The target is a putative bacterial pterin-4-alpha-carbinolamine dehydratase.

Target sequence: MSTTAEQLSQKKCAPCEGGVPPLSAQEARDLVAQVEGWVISDDGKRIRREWTAKHFKAAMEFLNRVAELAEEDGHHPDLHLSGYRHVTIELTTHAIGGLSENDFILAAKINRLPIAIRG

Starting minibinder, 92 residues: MKIEARVVKKKEEYWAFLKLTREGMSEEKFRKFVRRVREELILYAIQAKGYANFPGSNKNILAAYIGPFKKEKEAKKAAKKIKKIALRLLAQ

Predicted structure:
Amino acid sequence: MSTTAEQLSQKKCAPCEGGVPPLSAQEARDLVAQVEGWVISDDGKRIRREWTAKHFKAAMEFLNRVAELAEEDGHHPDLHLSGYRHVTIELTTHAIGGLSENDFILAAKINRLPIAIRG
Amino acid sequence: MKIEARVVKKKEEYWAFLKLTREGMSEEKFRKFVRRVREELILYAIQAKGYANFPGSNKNILAAYIGPFKKEKEAKKAAKKIKKIALRLLAQ
Repeated sequence: MSTTAEQLSQKKCAPCEGGVPPLSAQEARDLVAQVEGWVISDDGKRIRREWTAKHFKAAMEFLNRVAELAEEDGHHPDLHLSGYRHVTIELTTHAIGGLSENDFILAAKINRLPIAIRG
Repeated sequence: MKIEARVVKKKEEYWAFLKLTREGMSEEKFRKFVRRVREELILYAIQAKGYANFPGSNKNILAAYIGPFKKEKEAKKAAKKIKKIALRLLAQ
């Protein structure tokens, strides 16, 4: 049964303890297709999306919204801000050394957050 | 086949956890069995007003979380139920 972006965004990140396998390459490919703008890393262990915000304040506001979301779901991405307005967000599940459904749940939620990108 | 069910706490919430490990079953048979288990867990989660999350799998393992629950007792009940669901489907 396929999981859509809408279904992912409605879920909450579950615990993900060691001893659980990461998603298979096929499972990750199916899920990444549901989250616009995210790409799987070459080693298959991370997903990443980049944004170019309108300006520094817009980037910071977006990153703060992402931080609030991460705290609510208990799953924390790597957040990168460079060039004062270029945002990169990476997701992985460290406990299992790869991707889990939680990474895609958070990616789907992040995709729904507002960001000012006119520029 | 090994079937593991327990409660896991995350922050102030509880989840029922199920782990199926393939032993003495073909990959094809395990895949079909796991598909049925996933479907039943989704239905159960809806009835329990929670979610069925599937963190990952491979040819030998299915892991699932049902929740979240505010009370540990609810998660314990769910863990027992999802183990029974898996056992019932295994007997078919």

The site centres on a target loop running from Lys11 to Ser24, flanked by Glu27, Glu101 and the segment from Glu71 to Gly74. All structures and effects on binding described here come from computational prediction rather than measurement. Each variant is compared with the baseline, the best design so far.

## Positions 51 and 53

Leucine replaces binder Tyr51, which touches target Gln10 and Lys11, and lysine replaces Asn53, which touches target Ala14 and hydrogen-bonds to the Lys12 backbone. The predicted consequence for complex formation is a large loss. No reliable pose emerges, possibly because both original side chains bond to the target backbone.

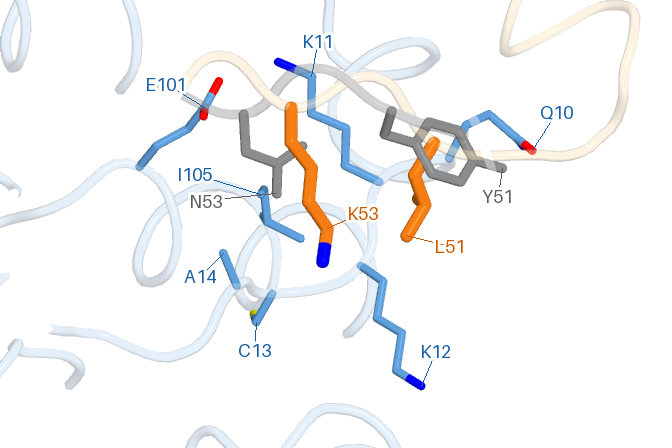
Leucine in place of Tyr51 and lysine in place of Asn53 near target Gln10 to Ala14, with old side chains gray, new ones orange and target residues blue. Each close-up shows one of several predicted models, with close polar atoms joined by dashes; the discussion ignores those that don't recur across predictions.

## Positions 13 and 28

Asparagine replaces binder Glu13, salt-bridged to target Lys12, and lysine replaces Glu28, which has no steady partner. With both introduced, predicted binding is greatly weakened. The binder's placement becomes uncertain, perhaps through the missing bridge or the more positive charge.

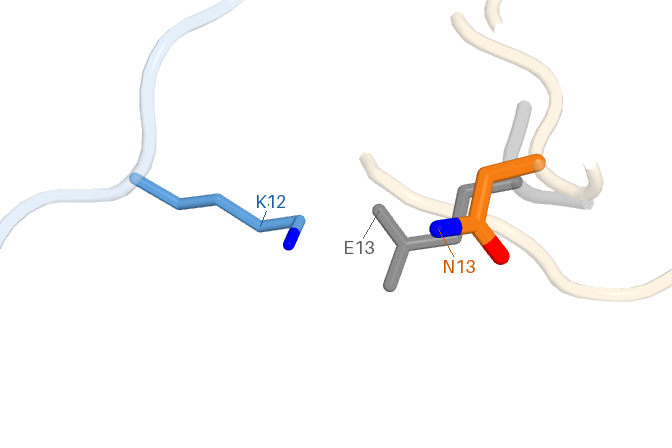
Asparagine in place of Glu13, beside target Lys12.

## Position 63

Binder Ala63 rests against target Val20. Given arginine in its place, the binder is expected to bind far worse. No dependable complex is modelled, suggesting that this nonpolar contact cannot accommodate a long, charged side chain.

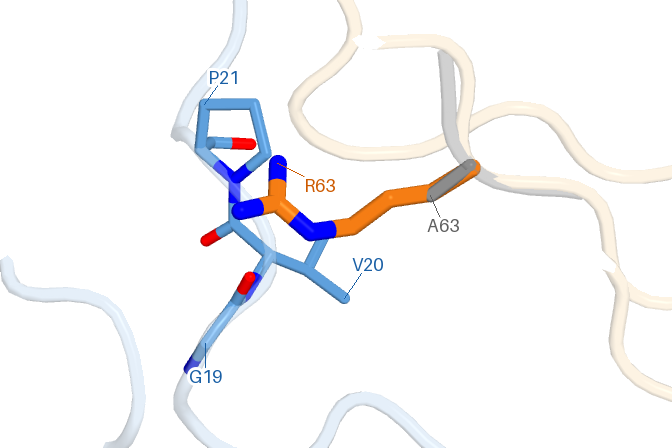
Arginine in place of Ala63, overlaid on the baseline pose near target Gly19, Val20 and Pro21.

## Position 6

Glycine replaces binder Arg6, which forms a salt bridge with target Glu17. The computed consequence is a loss of binding. The pose is unresolved; glycine removes the charge and may also loosen the strand.

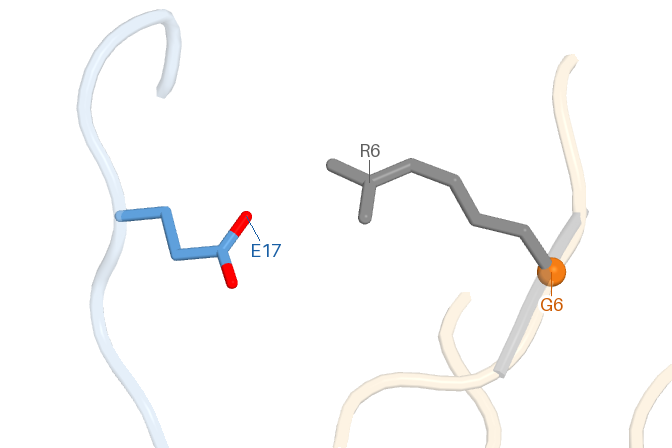
Glycine in place of Arg6, overlaid on the baseline pose beside target Glu17.

## Positions 15 and 65

Leucine replaces binder Trp15 and isoleucine replaces Tyr65, two rings that cover target Ala14 and Pro15. Predicted binding is greatly weakened. No convincing pose remains, plausibly because the smaller side chains cover this patch poorly.

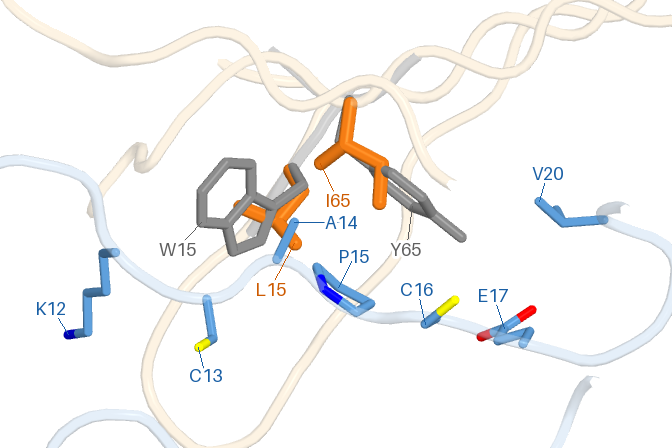
Leucine in place of Trp15 and isoleucine in place of Tyr65, overlaid on the baseline pose near target Ala14 and Pro15.

## Position 55

Binder Pro55 touches target Val20 and shares a backbone hydrogen bond with Glu101. Given histidine instead, the binder is expected to bind about equally, so the baseline stays. Histidine meets target Cys16, Ser100 and Asn102 and bonds to the Pro15 backbone, while binder Tyr65 loses its bond there. Gains and losses may cancel.

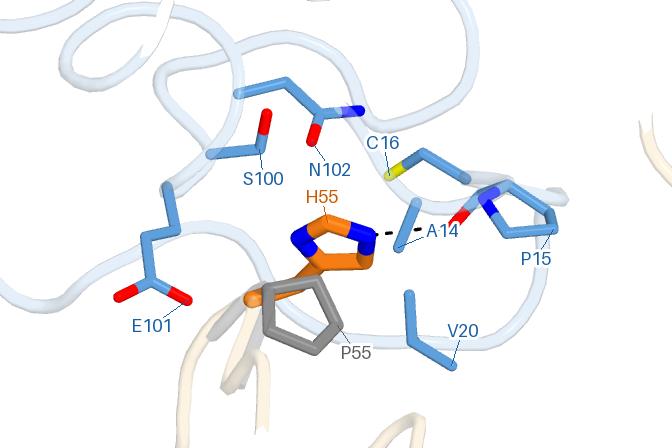
Histidine in place of Pro55, among target Pro15, Cys16, Ser100 and Asn102.

## Position 15

Lysine replaces binder Trp15, which lies over target Ala14 and Pro15. The predicted result is a large loss of binding, with no settled pose. A flexible, charged chain probably cannot stand in for the broad ring.

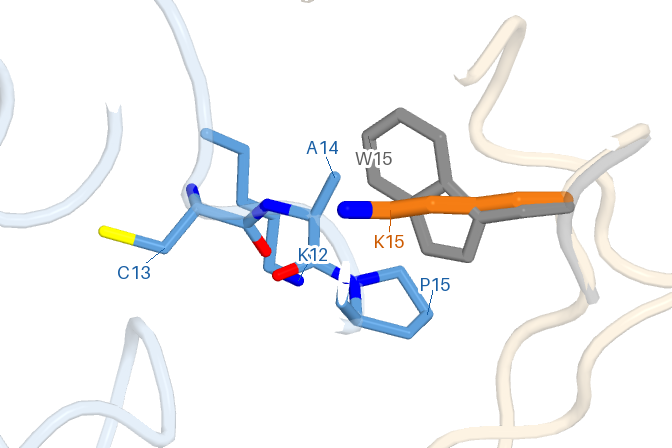
Lysine in place of Trp15, overlaid on the baseline pose near target Lys12 to Pro15.

## Position 65

Binder Tyr65 contacts target Ala14 and Pro15 and hydrogen-bonds to the latter's backbone. When phenylalanine takes its place, predicted binding improves, and the variant becomes the baseline. The ring keeps both neighbours and adds target Glu17, which binder Val8 now also touches. Shedding the hydroxyl may allow packing worth more than the hydrogen bond.

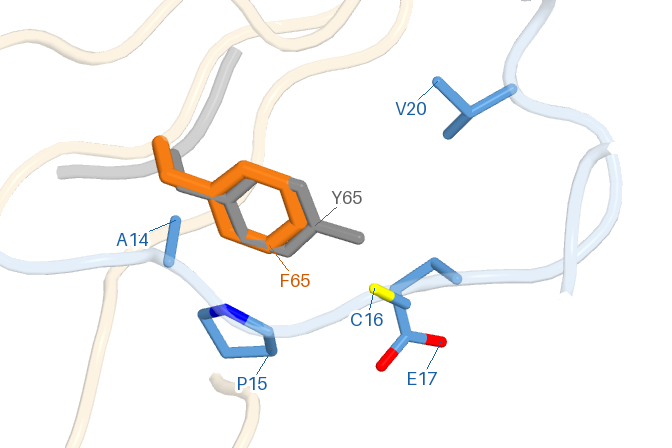
Phenylalanine in place of Tyr65, beside target Ala14, Pro15 and Glu17.

## Positions 11 and 59

Arginine replaces binder Lys11, which bonds to the target Glu71 backbone, and glutamate replaces Lys59, which lacks a lasting contact. The variant is expected to bind better, and both changes are kept. Arginine only grazes target Glu71 and Gly74, and glutamate finds no partner, so the contacts leave the gain unexplained.

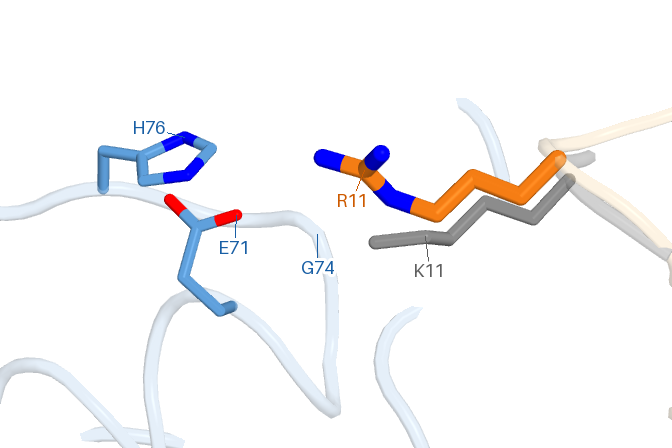
Arginine in place of binder Lys11, near target Glu71, Gly74 and His76.

## Positions 11 and 65

Histidine replaces binder Arg11, which grazes target Glu71 and Gly74, and methionine replaces Phe65, which contacts target Ala14, Pro15 and Glu17. The pair makes essentially no difference to predicted binding and is not kept. Histidine brushes Gly74, while methionine retains all three partners, suggesting that position 65 need not be aromatic.

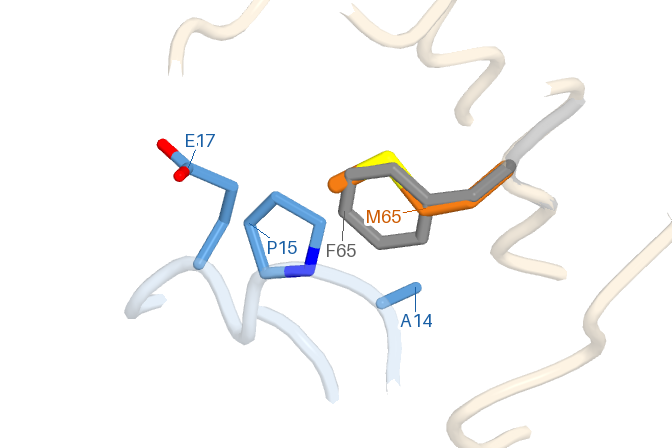
Methionine in place of Phe65, beside target Ala14, Pro15 and Glu17.

## Position 56

Binder Gly56 skims target Val20 to Leu23. When aspartate is introduced here, modelled binding is greatly weakened. No reliable pose forms; the loop may need glycine's small size or backbone freedom.

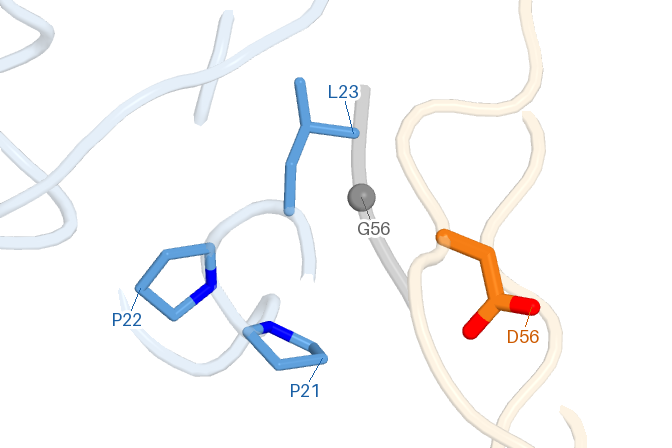
Aspartate in place of Gly56, near target Pro21, Pro22 and Leu23.

## Position 10

Binder Lys10 touches target Pro15 and hydrogen-bonds to the backbones of Cys13, Ala14, Asp73 and Gly74. Given aspartate instead, the binder is expected to bind better and becomes the baseline. Aspartate retains only Pro15, while binder Arg11 gains a bond to the Asp73 backbone but approaches the like-charged target Lys12. These contacts do not clearly explain the gain.

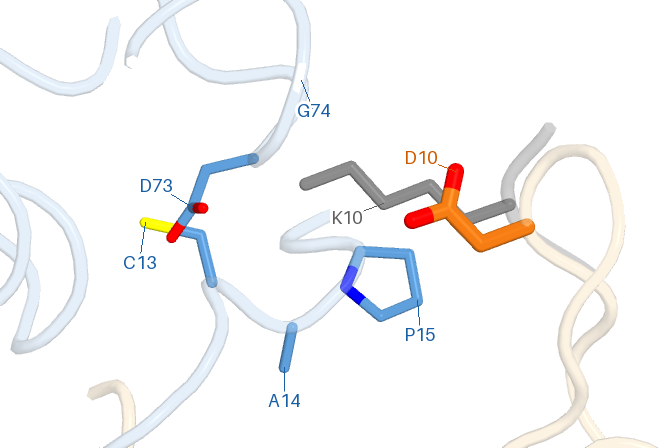
Aspartate in place of Lys10, near target Cys13 to Pro15, Asp73 and Gly74.

## Positions 61 and 65

Valine replaces binder Ile61, against target Pro21, and histidine replaces Phe65, now against target Ala14 and Pro15. The computed consequence is a large loss of binding. Those contacts nevertheless persist, histidine bonds to the Pro15 backbone, and target Glu17 gains partners. Burying a polar ring may be costly, or valine may fit more loosely.

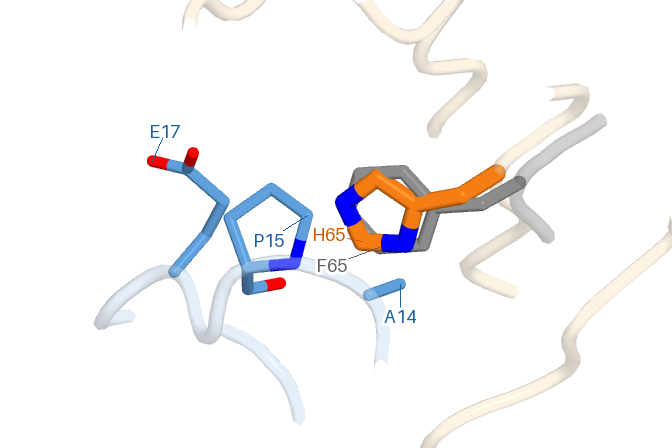
Histidine in place of Phe65, beside target Ala14, Pro15 and Glu17.

## Position 81

Glutamate replaces binder Lys81, a helix residue with no steady target contact. Predicted binding is essentially unchanged, and the baseline stands. Glutamate is equally unengaged, which probably explains the tolerance.

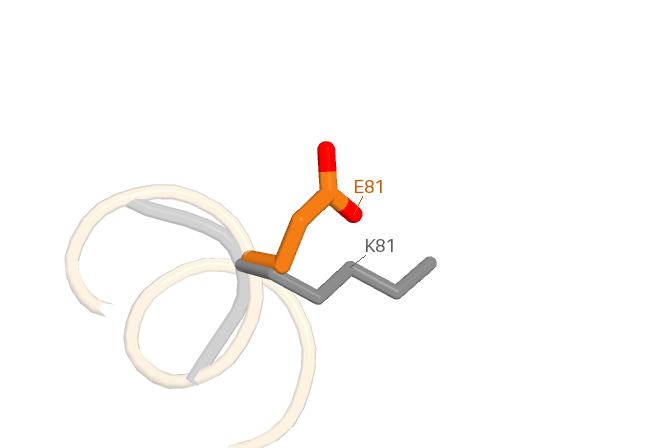
Glutamate in place of Lys81, with no target residue near enough to draw.

## Positions 51 and 68

Glutamine replaces binder Tyr51, against target Gln10 and Lys11, and leucine replaces Pro68, against target Lys12. The variant is expected to bind better, and both changes are carried forward. Both new residues touch target Lys12, and glutamine bonds to its backbone while still touching Lys11. Binder Glu13 loses its salt bridge as Arg6 regains one with target Glu17. A closer fit around Lys12 may help, though neither change can be credited alone.

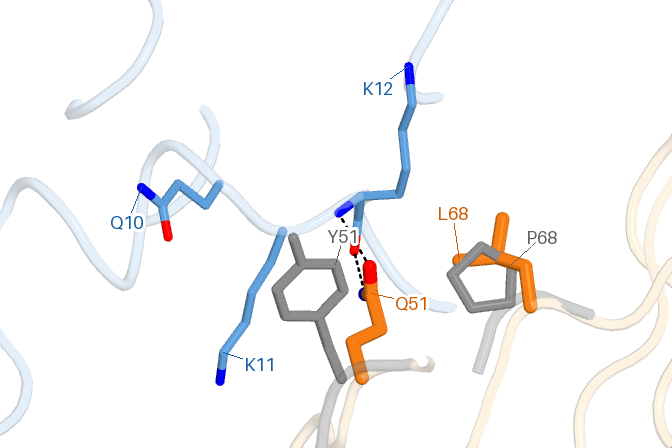
Glutamine in place of Tyr51 and leucine in place of Pro68, beside target Gln10 to Lys12.

## Positions 51 and 55

Phenylalanine replaces binder Gln51, bonded to the target Lys12 backbone, and tyrosine replaces Pro55, which contacts target Val20 and Glu101. The predicted effect on complex formation is a loss. Tyrosine reaches further, to target Thr93 and Ile96 among others, but position 51 loses its hydrogen bond and binder Phe17 leaves target Glu17 and Val20. Those losses may outweigh the added surface.

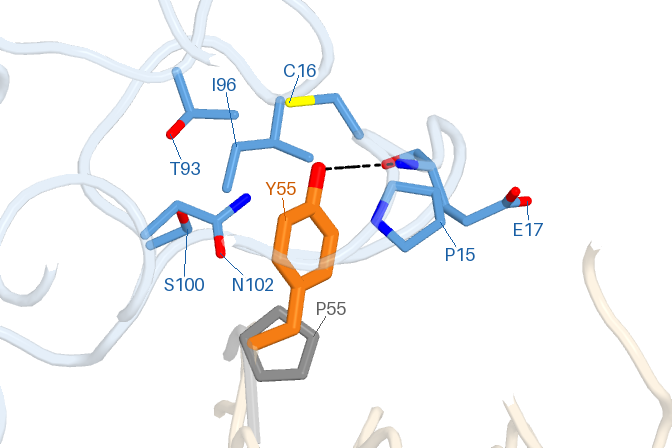
Tyrosine in place of Pro55, among target Cys16, Glu17, Thr93 and Ile96.

## Position 54

Binder Phe54 hydrogen-bonds through its backbone to target Glu101. When proline is introduced, predicted binding is greatly weakened. Proline touches Glu101 but lacks an amide hydrogen to donate. Binder Asn53 and Pro55 also lose hydrogen bonds, suggesting a distorted loop.

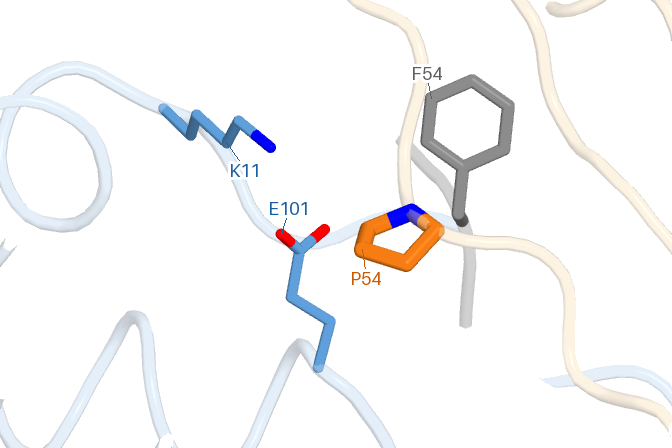
Proline in place of Phe54, near target Lys11 and Glu101.

## What the predictions favor

The best design has aspartate in place of Lys10, arginine of Lys11, glutamine of Tyr51, glutamate of Lys59, phenylalanine of Tyr65 and leucine of Pro68. It is predicted to bind far better than the start, through a confidently modelled interface.

Final sequence: MKIEARVVKDREEYWAFLKLTREGMSEEKFRKFVRRVREELILYAIQAKGQANFPGSNENILAAFIGLFKKEKEAKKAAKKIKKIALRLLAQ

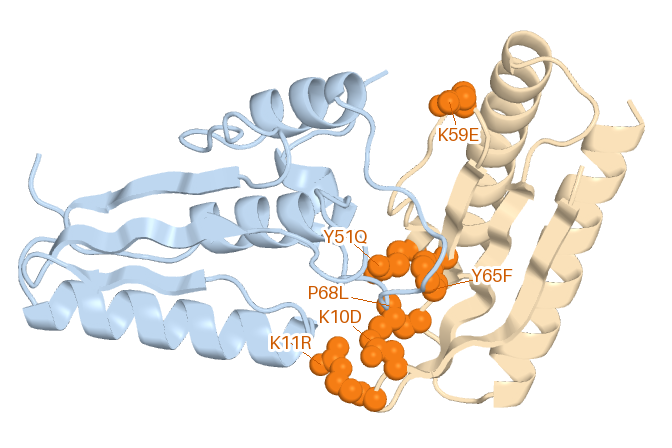
The final complex, with the target pale blue, the binder pale orange and changed side chains as orange spheres.

The predictions favor nonpolar cover for the target loop: binder Trp15 and Phe65 (or possibly methionine at 65) over Ala14 and Pro15, Phe17 and a small Ala63 against Val20, and Ile61 against Pro21. Around this patch, they favor hydrogen bonds from binder Gln51 and Asn53 to the target Lys12 backbone, a free backbone amide at 54 for Glu101, and Arg6 opposite Glu17. Aspartate is preferred to lysine at binder position 10, while Arg11 with Glu59, and Gln51 with Leu68, are supported only as pairs.

The predictions argue against lysine at binder position 15, arginine at 63, aspartate at 56, glycine at 6 and proline at 54. Extra contacts alone do not ensure better predicted binding, particularly when they displace existing packing or hydrogen bonds along the target loop.